# Fitting a nanobody to a helical face of a GntR protein

A surface that mixes charged, polar and oily groups poses a chemical problem: a binder must cover the oily patches while replacing the hydrogen bonds that polar groups lose when water leaves. The target here, a GntR C-terminal domain-containing protein from Bacillus sp. AFS040349, presented such a surface, with glutamates, amides and leucines close together on its helices.

Target: MGMERIKKHGIDTELLEEMQNILKQMKEVKDVYSYTQLNHSFHMCLINMSKSETVKNMYLRLGWPLLRIQSVSFAKEGNIEKSINEHQLIINLLNEQKLDELSDLIVKHNEDVIVSVQKVLRS

Starting nanobody: QVQLVESGGGLVQPGRSLRLSCAASGYIISFMPMAWYRQAPGKQRELVASISTSGRIKYADSVKGRFTISRDNGKNTVYLQMNSLKPEDTAVYYCNVEWFDYWGQGTQVTVSS

Structure prediction before any mutation:
Amino acid sequence: MGMERIKKHGIDTELLEEMQNILKQMKEVKDVYSYTQLNHSFHMCLINMSKSETVKNMYLRLGWPLLRIQSVSFAKEGNIEKSINEHQLIINLLNEQKLDELSDLIVKHNEDVIVSVQKVLRS
Amino acid sequence: QVQLVESGGGLVQPGRSLRLSCAASGYIISFMPMAWYRQAPGKQRELVASISTSGRIKYADSVKGRFTISRDNGKNTVYLQMNSLKPEDTAVYYCNVEWFDYWGQGTQVTVSS
């Protein structure tokens, strides 16, 4: 969904620069609270790059409740490192303009987030 | 929870200066873009200035050269320095974490002879 709009409109280099700075900070922070805020900013960059107001508004309505659920997931061992690796891969594919591979990665990334949220809710 | 508290507004004569502050809590201002917006009576809210996480700054054309946005990460505070104020700058000024759609209560700036 968001990837089809990126393919149509091209890559916003200002947003890509922002994503790279956010990833740098994600690698530097030590606490789950800071990481979760940076993760939200990373996803907002992707959403804004798609230029979809509908997706943006849906994500904003989730707001703080979503961050609270994500922070529980990020507190589990290994999940922050997995997230950093996935965000780095997203940036690499954007830099290389490999948009088809990026689309597949974003779909898998979203599926993994859903599974993680379901596990937290079932706990 | 996130709180944004604007301060520094007031009544001033044209040509004078004011400095607005936006103190944030529950949120780290360097992790997301921060912005100042304003809304005059009967008008829509408009962007005045923004600063990105990497430090990229944007201004509305109507304030370029007169207003300066800045941030102090140590104080978790965003500033708007407003020089050469004009009557058309009269508005309630809000700081905003746009990517959370979160707003302060605003601070009134009135520029009047």

All structures and changes in binding were computed, not measured. Residues are numbered sequentially along each chain, without an antibody numbering scheme, and swaps always refer to the binder.

## 1. M32I/S52T

Met32 in CDR1 packed against target His40 and Ser41, while Ser52 in CDR2 grazed target Glu18. The pair was predicted to strengthen binding and became the running best.

Both new side chains made only light contact, but binder Gly26 and Tyr27 gained hydrogen bonds to target Gln37, and Tyr27 another to Ser41. Although backbone bonds from binder Thr53 and Trp99 were lost, CDR1 may have settled more favorably.

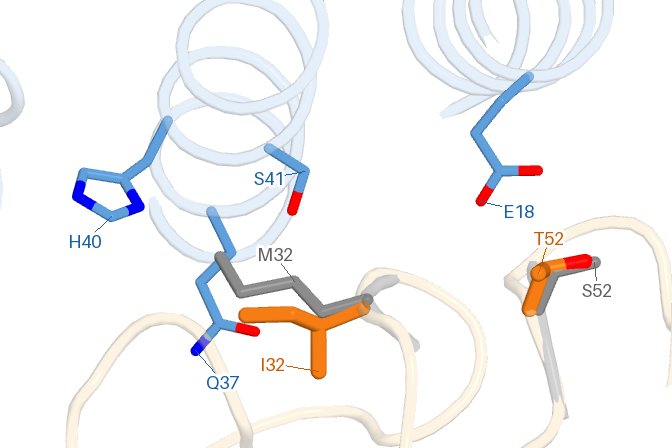
M32I/S52T near target Glu18, Gln37, His40 and Ser41, with old side chains gray, new ones orange and target residues blue. The close-ups each come from a single predicted structure, whose polar contacts are dashed; a bond that most other predictions lack is treated as absent in the text.

## 2. M34I/T52S/E98P/W99Y

In CDR3, Trp99 lay against target Ser41, Met44 and Cys45. Binder Met34 and Glu98 had no lasting contacts, and Thr52 brushed target Glu18. Computed binding went up, and all four swaps were carried forward.

Tyr99 packed against target Leu15 and Asn48, its backbone hydrogen-bonding to the latter, while binder Phe100 picked up Ser41 and Met44. The smaller ring may have let both aromatics fit, though no swap was isolated.

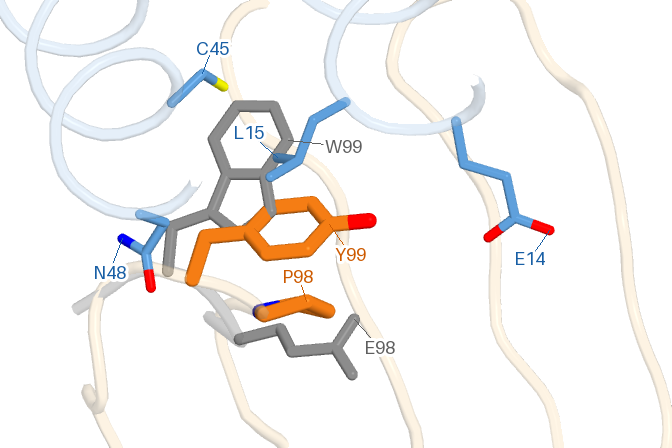
W99Y and E98P near target Leu15, Cys45 and Asn48, with the old binder overlaid on the new pose.

## 3. F31I/T53N/S54Y/R56Y

Phe31 in CDR1 nestled among target Gln25, Ser34, Gln37 and Leu38. In CDR2, Thr53 hydrogen-bonded to target Glu18 and Asn21, Ser54 touched Asn21, and Arg56 paired with Glu17. Predicted affinity decreased sharply, and variant 2 stayed ahead.

No reliable pose emerged. Losing ring packing, a hydroxyl and a salt bridge together was probably too much.

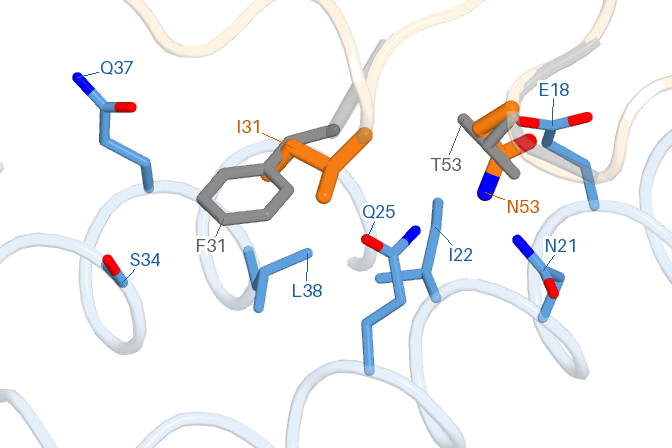
F31I and T53N overlaid on the earlier pose, near target Glu18, Asn21, Gln25 and Leu38.

## 4. P33N/R56I

Binder Pro33 rested against target Glu18, and Arg56 formed its salt bridge with Glu17. These swaps were expected to reduce affinity greatly and were dropped.

The binding mode became uncertain. Isoleucine cannot complement a carboxylate, and removing proline may also have loosened CDR1.

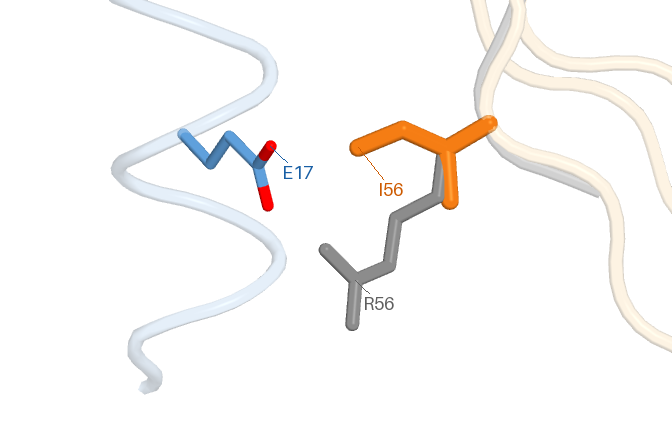
R56I overlaid on the earlier pose, beside target Glu17.

## 5. F31Y/T53P/Y99F/F100Y

Phe31 and Thr53 held their CDR1 and CDR2 sites, Tyr99 touched target Leu15 and Asn48, and Phe100 covered His40, Ser41 and Met44. The predicted effect was strongly negative, leaving the running best unchanged.

The binder shifted: Tyr31 reached target Val29 but left Gln25 and Gln37, and both CDR3 rings moved toward Leu60. Pro53 touched target Ile22 but, lacking a hydroxyl and a backbone NH, made none of threonine's hydrogen bonds, a plausible cost.

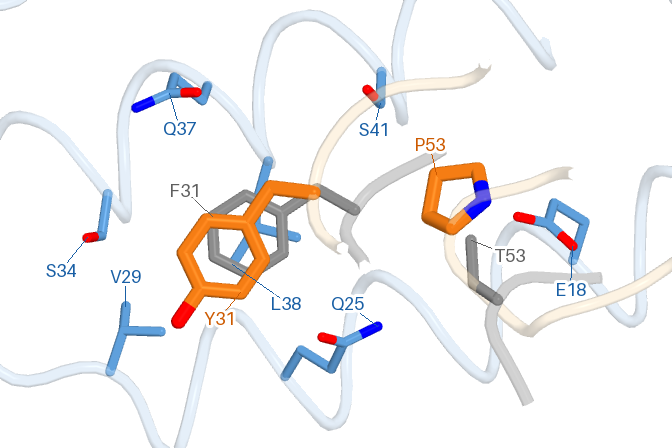
F31Y and T53P near target Glu18, Gln25, Val29 and Leu38.

## 6. Y27R/T53M/S54T/Y99G

Tyr27 in CDR1 hydrogen-bonded to target Gln37, His40 and Ser41. Thr53 and Ser54 met target Asn21, and Tyr99 met Leu15 and Asn48. Computed binding fell steeply, so the set was discarded.

No placement was convincing, perhaps because all three loops lost contacts at once.

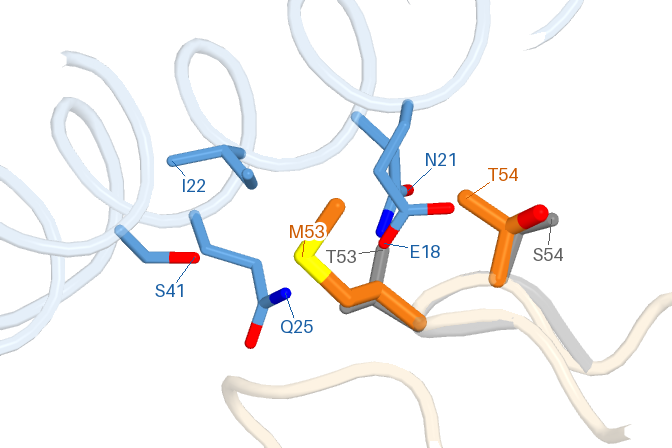
T53M and S54T overlaid on the earlier pose, near target Glu18, Asn21 and Ile22.

## 7. Y27D/I32H/P33M/Y102R

Binder Tyr27 engaged target Gln37, His40 and Ser41, Ile32 skimmed Ser41, Pro33 touched Glu18, and Tyr102 touched Leu60. Predicted affinity was essentially unchanged, and variant 2 remained the running best.

In a shifted pose, Asp27 met target Tyr33, while binder Met33 and Arg102 found no stable partners. His32 hydrogen-bonded to target Gln37 and Ser41 and packed against His40, so this polar ring may have taken over Tyr27's job.

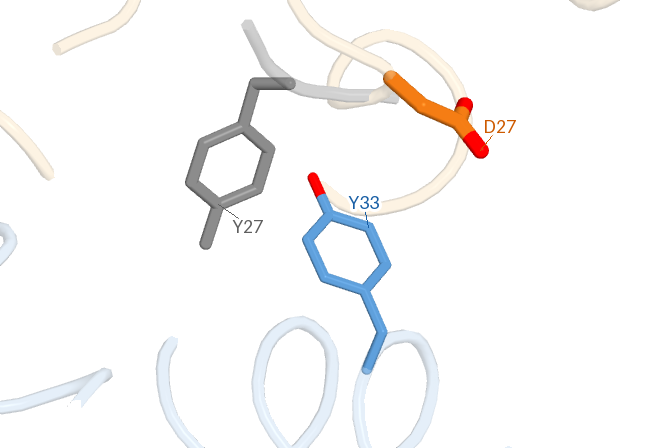
Y27D beside target Tyr33, with the old binder overlaid on the new pose.

## 8. Y27G/T53I

Tyr27 bonded to the target helix around Gln37, and Thr53 to Glu18 and Asn21. The pair was predicted to weaken binding severely and was not kept.

The pose could not be trusted. Isoleucine keeps threonine's branching without its hydroxyl, and glycine has no side chain, so two polar attachments probably disappeared.

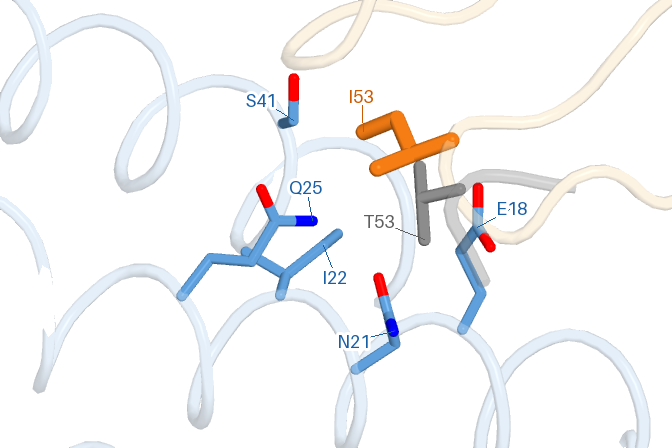
T53I near target Glu18, Asn21 and Ile22.

## 9. F31L/Y99K

Phe31 packed between target Gln25 and Leu38, and Tyr99 against Leu15 and Asn48. A large decrease in affinity was predicted, and variant 2 stood.

No dependable complex resulted. Leucine lacks a flat ring face, and lysine would bring charge to a partly oily patch. Either could have mattered.

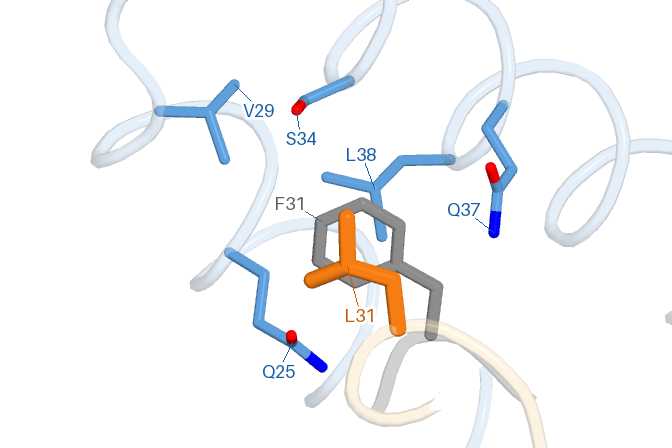
F31L among target Gln25, Ser34, Gln37 and Leu38.

## 10. I28V/F31L

Ile28 in CDR1 touched target Tyr33 and bonded through its backbone to Gln37, which Phe31 also contacted. Computed binding dropped heavily, and both swaps were set aside.

Again the pose was unresolved. F31L was common to this variant and the previous one, suggesting that hydrophobicity alone could not replace the ring.

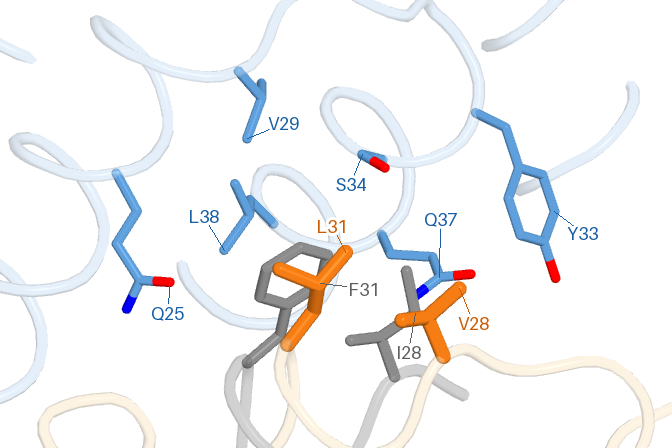
F31L and I28V near target Tyr33, Gln37 and Leu38.

## 11. Y99Q/F100L

Tyr99 lay against target Leu15 and Asn48, and Phe100 against His40, Ser41 and Met44. This variant was expected to reduce affinity and was not adopted.

Gln99 hydrogen-bonded to target Ser41 and touched Met44, while Leu100 made only glancing contacts. New packing elsewhere against target Trp64 apparently did not repay the loss of two rings.

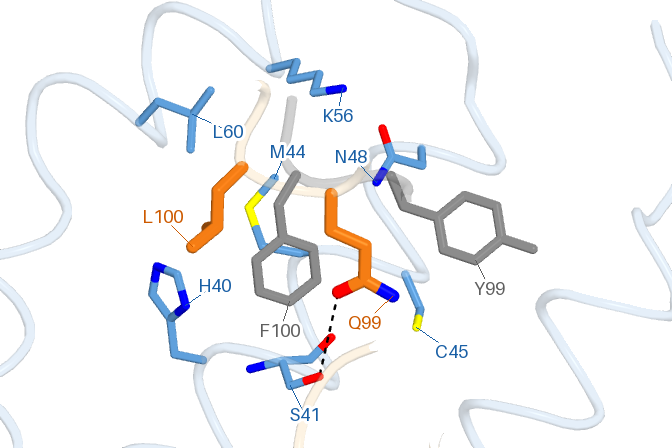
Y99Q/F100L near target His40, Ser41, Met44 and Asn48.

## 12. I28T/P33Y

Ile28 packed against target Tyr33, its backbone bonded to Gln37, and binder Pro33 touched target Glu18. Predicted affinity increased, making this the new running best.

Thr28 gave up that packing but kept the backbone bond and added a side-chain bond to Gln37, whose amide suits a hydroxyl. Binder Tyr33 still met Glu18, Ser52 gained a hydrogen bond to it, and Tyr99 reached target Cys45. The added polar pairing may explain the gain, which neither swap can claim alone.

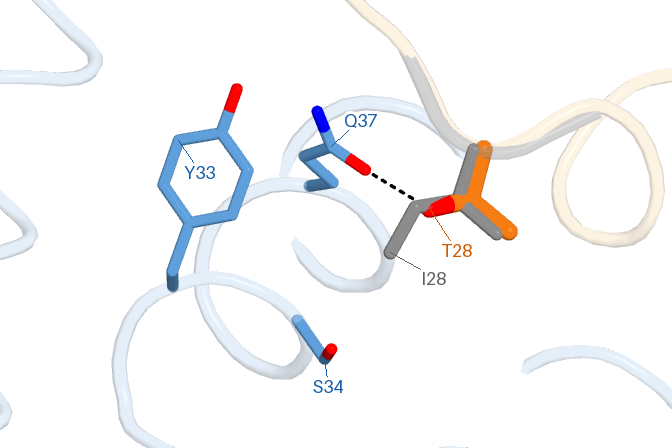
I28T near target Tyr33, Ser34 and Gln37.

## 13. F31M/I32V/T53P/D101N

Phe31 and Thr53 retained their usual partners, Ile32 grazed target Ser41, and Asp101 in CDR3 grazed target Lys56 and Leu60. Predicted binding weakened greatly, so variant 12 stayed.

The binder moved, and Met31 kept target Ser34 and Leu38 but lost Gln25 and Gln37. As in variant 5, Pro53 met Ile22 without hydrogen bonding, again implicating the loss of threonine.

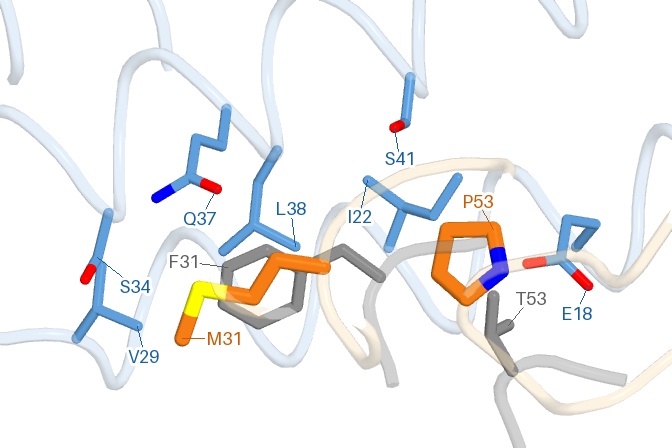
F31M and T53P near target Glu18, Ile22, Ser34 and Leu38.

## 14. S30D/F31Y/I32V/P98E

The backbones of binder Ser30 and Pro98 bonded to target Gln25 and Lys56, respectively. Phe31 packed against Leu38 and its neighbors, and Ile32 brushed Ser41. The predicted effect was markedly negative, and nothing was retained.

With no credible pose, the cause remained unclear, though tyrosine's hydroxyl may have crowded the Phe31 site.

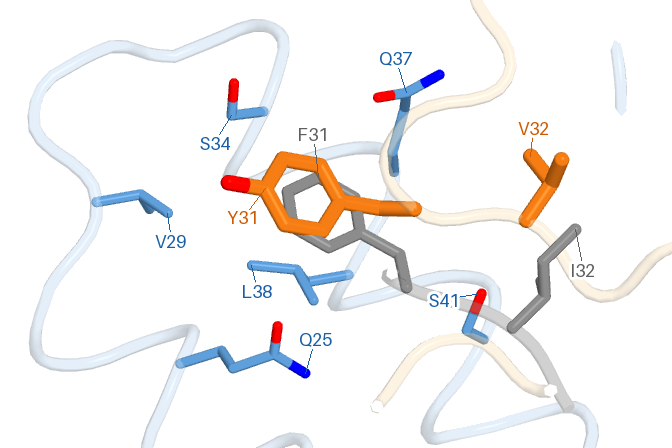
F31Y and I32V near target Gln25, Leu38 and Ser41.

## 15. F31S/S54Y

Phe31 reached from target Gln25 to Leu38, and Ser54 sat against Asn21. Computed binding went far down, leaving variant 12 in place.

The complex was poorly defined. Serine probably left the ring's site empty, while tyrosine may have been too bulky beside Asn21.

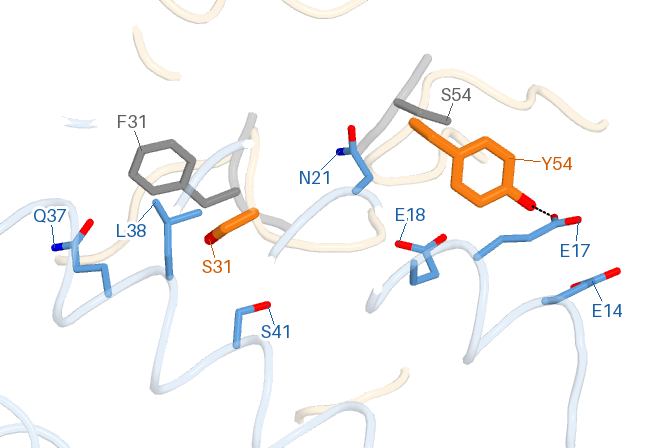
F31S/S54Y near target Asn21, Gln37 and Leu38.

## 16. Y27Q/F100N

Tyr27 bonded to target Gln37, His40 and Ser41, and Phe100 packed against His40 and Met44. These swaps were predicted to weaken binding substantially and were rejected.

No clear pose remained. Amides can hydrogen-bond, but probably could not replace the ring surfaces around His40.

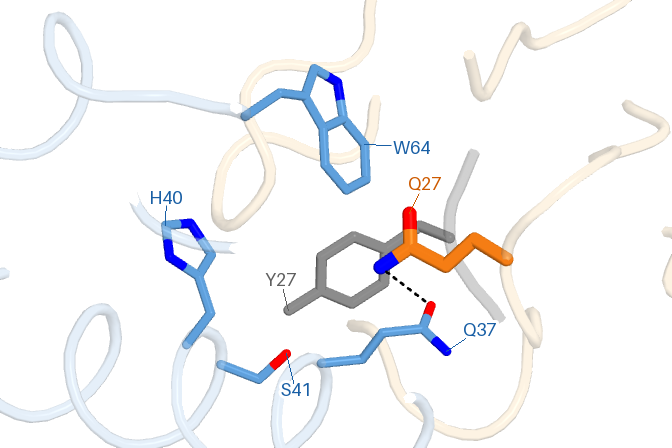
Y27Q near target Gln37, His40 and Ser41.

## What the predictions favor

Variant 12 was the best overall, with a confidently modelled interface and far stronger predicted binding than the start. It carried I28T/M32I/P33Y/M34I/E98P/W99Y.

Final nanobody: QVQLVESGGGLVQPGRSLRLSCAASGYTISFIYIAWYRQAPGKQRELVASISTSGRIKYADSVKGRFTISRDNGKNTVYLQMNSLKPEDTAVYYCNVPYFDYWGQGTQVTVSS

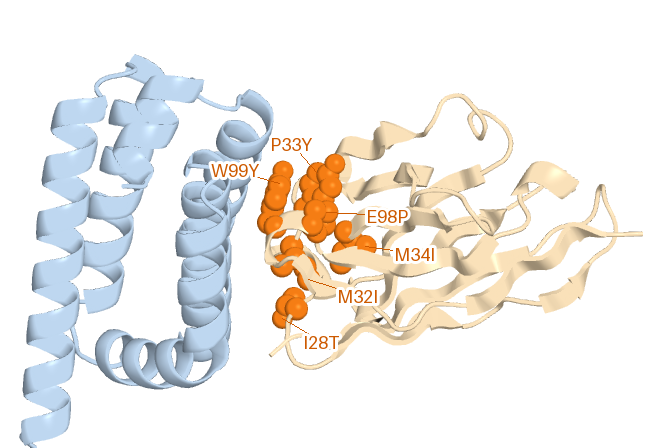
The final complex, with the target pale blue, the binder pale orange and side chains differing from the start as orange spheres.

Because swaps always came in groups, these preferences are inferences. In CDR1, the predictions favored Phe31 against target Gln25, Ser34, Gln37 and Leu38, with Tyr27 and Thr28 hydrogen-bonding to the Gln37 helix. Replacing Tyr27 was tolerated only in the variant containing His32.

In CDR2, they favored small hydroxyl residues, especially Thr53, facing target Glu18 and Asn21, with Arg56 and Lys58 supplying positive charge near Glu14 and Glu17. In CDR3, they favored Tyr99 against target Leu15, Cys45 and Asn48, and Phe100 against His40 and Met44.

The predictions argued against stripping the CDR3 rings or putting bulk at binder position 54. Above all, every variant that replaced Phe31 or Thr53, even with a similar residue, had much weaker predicted binding.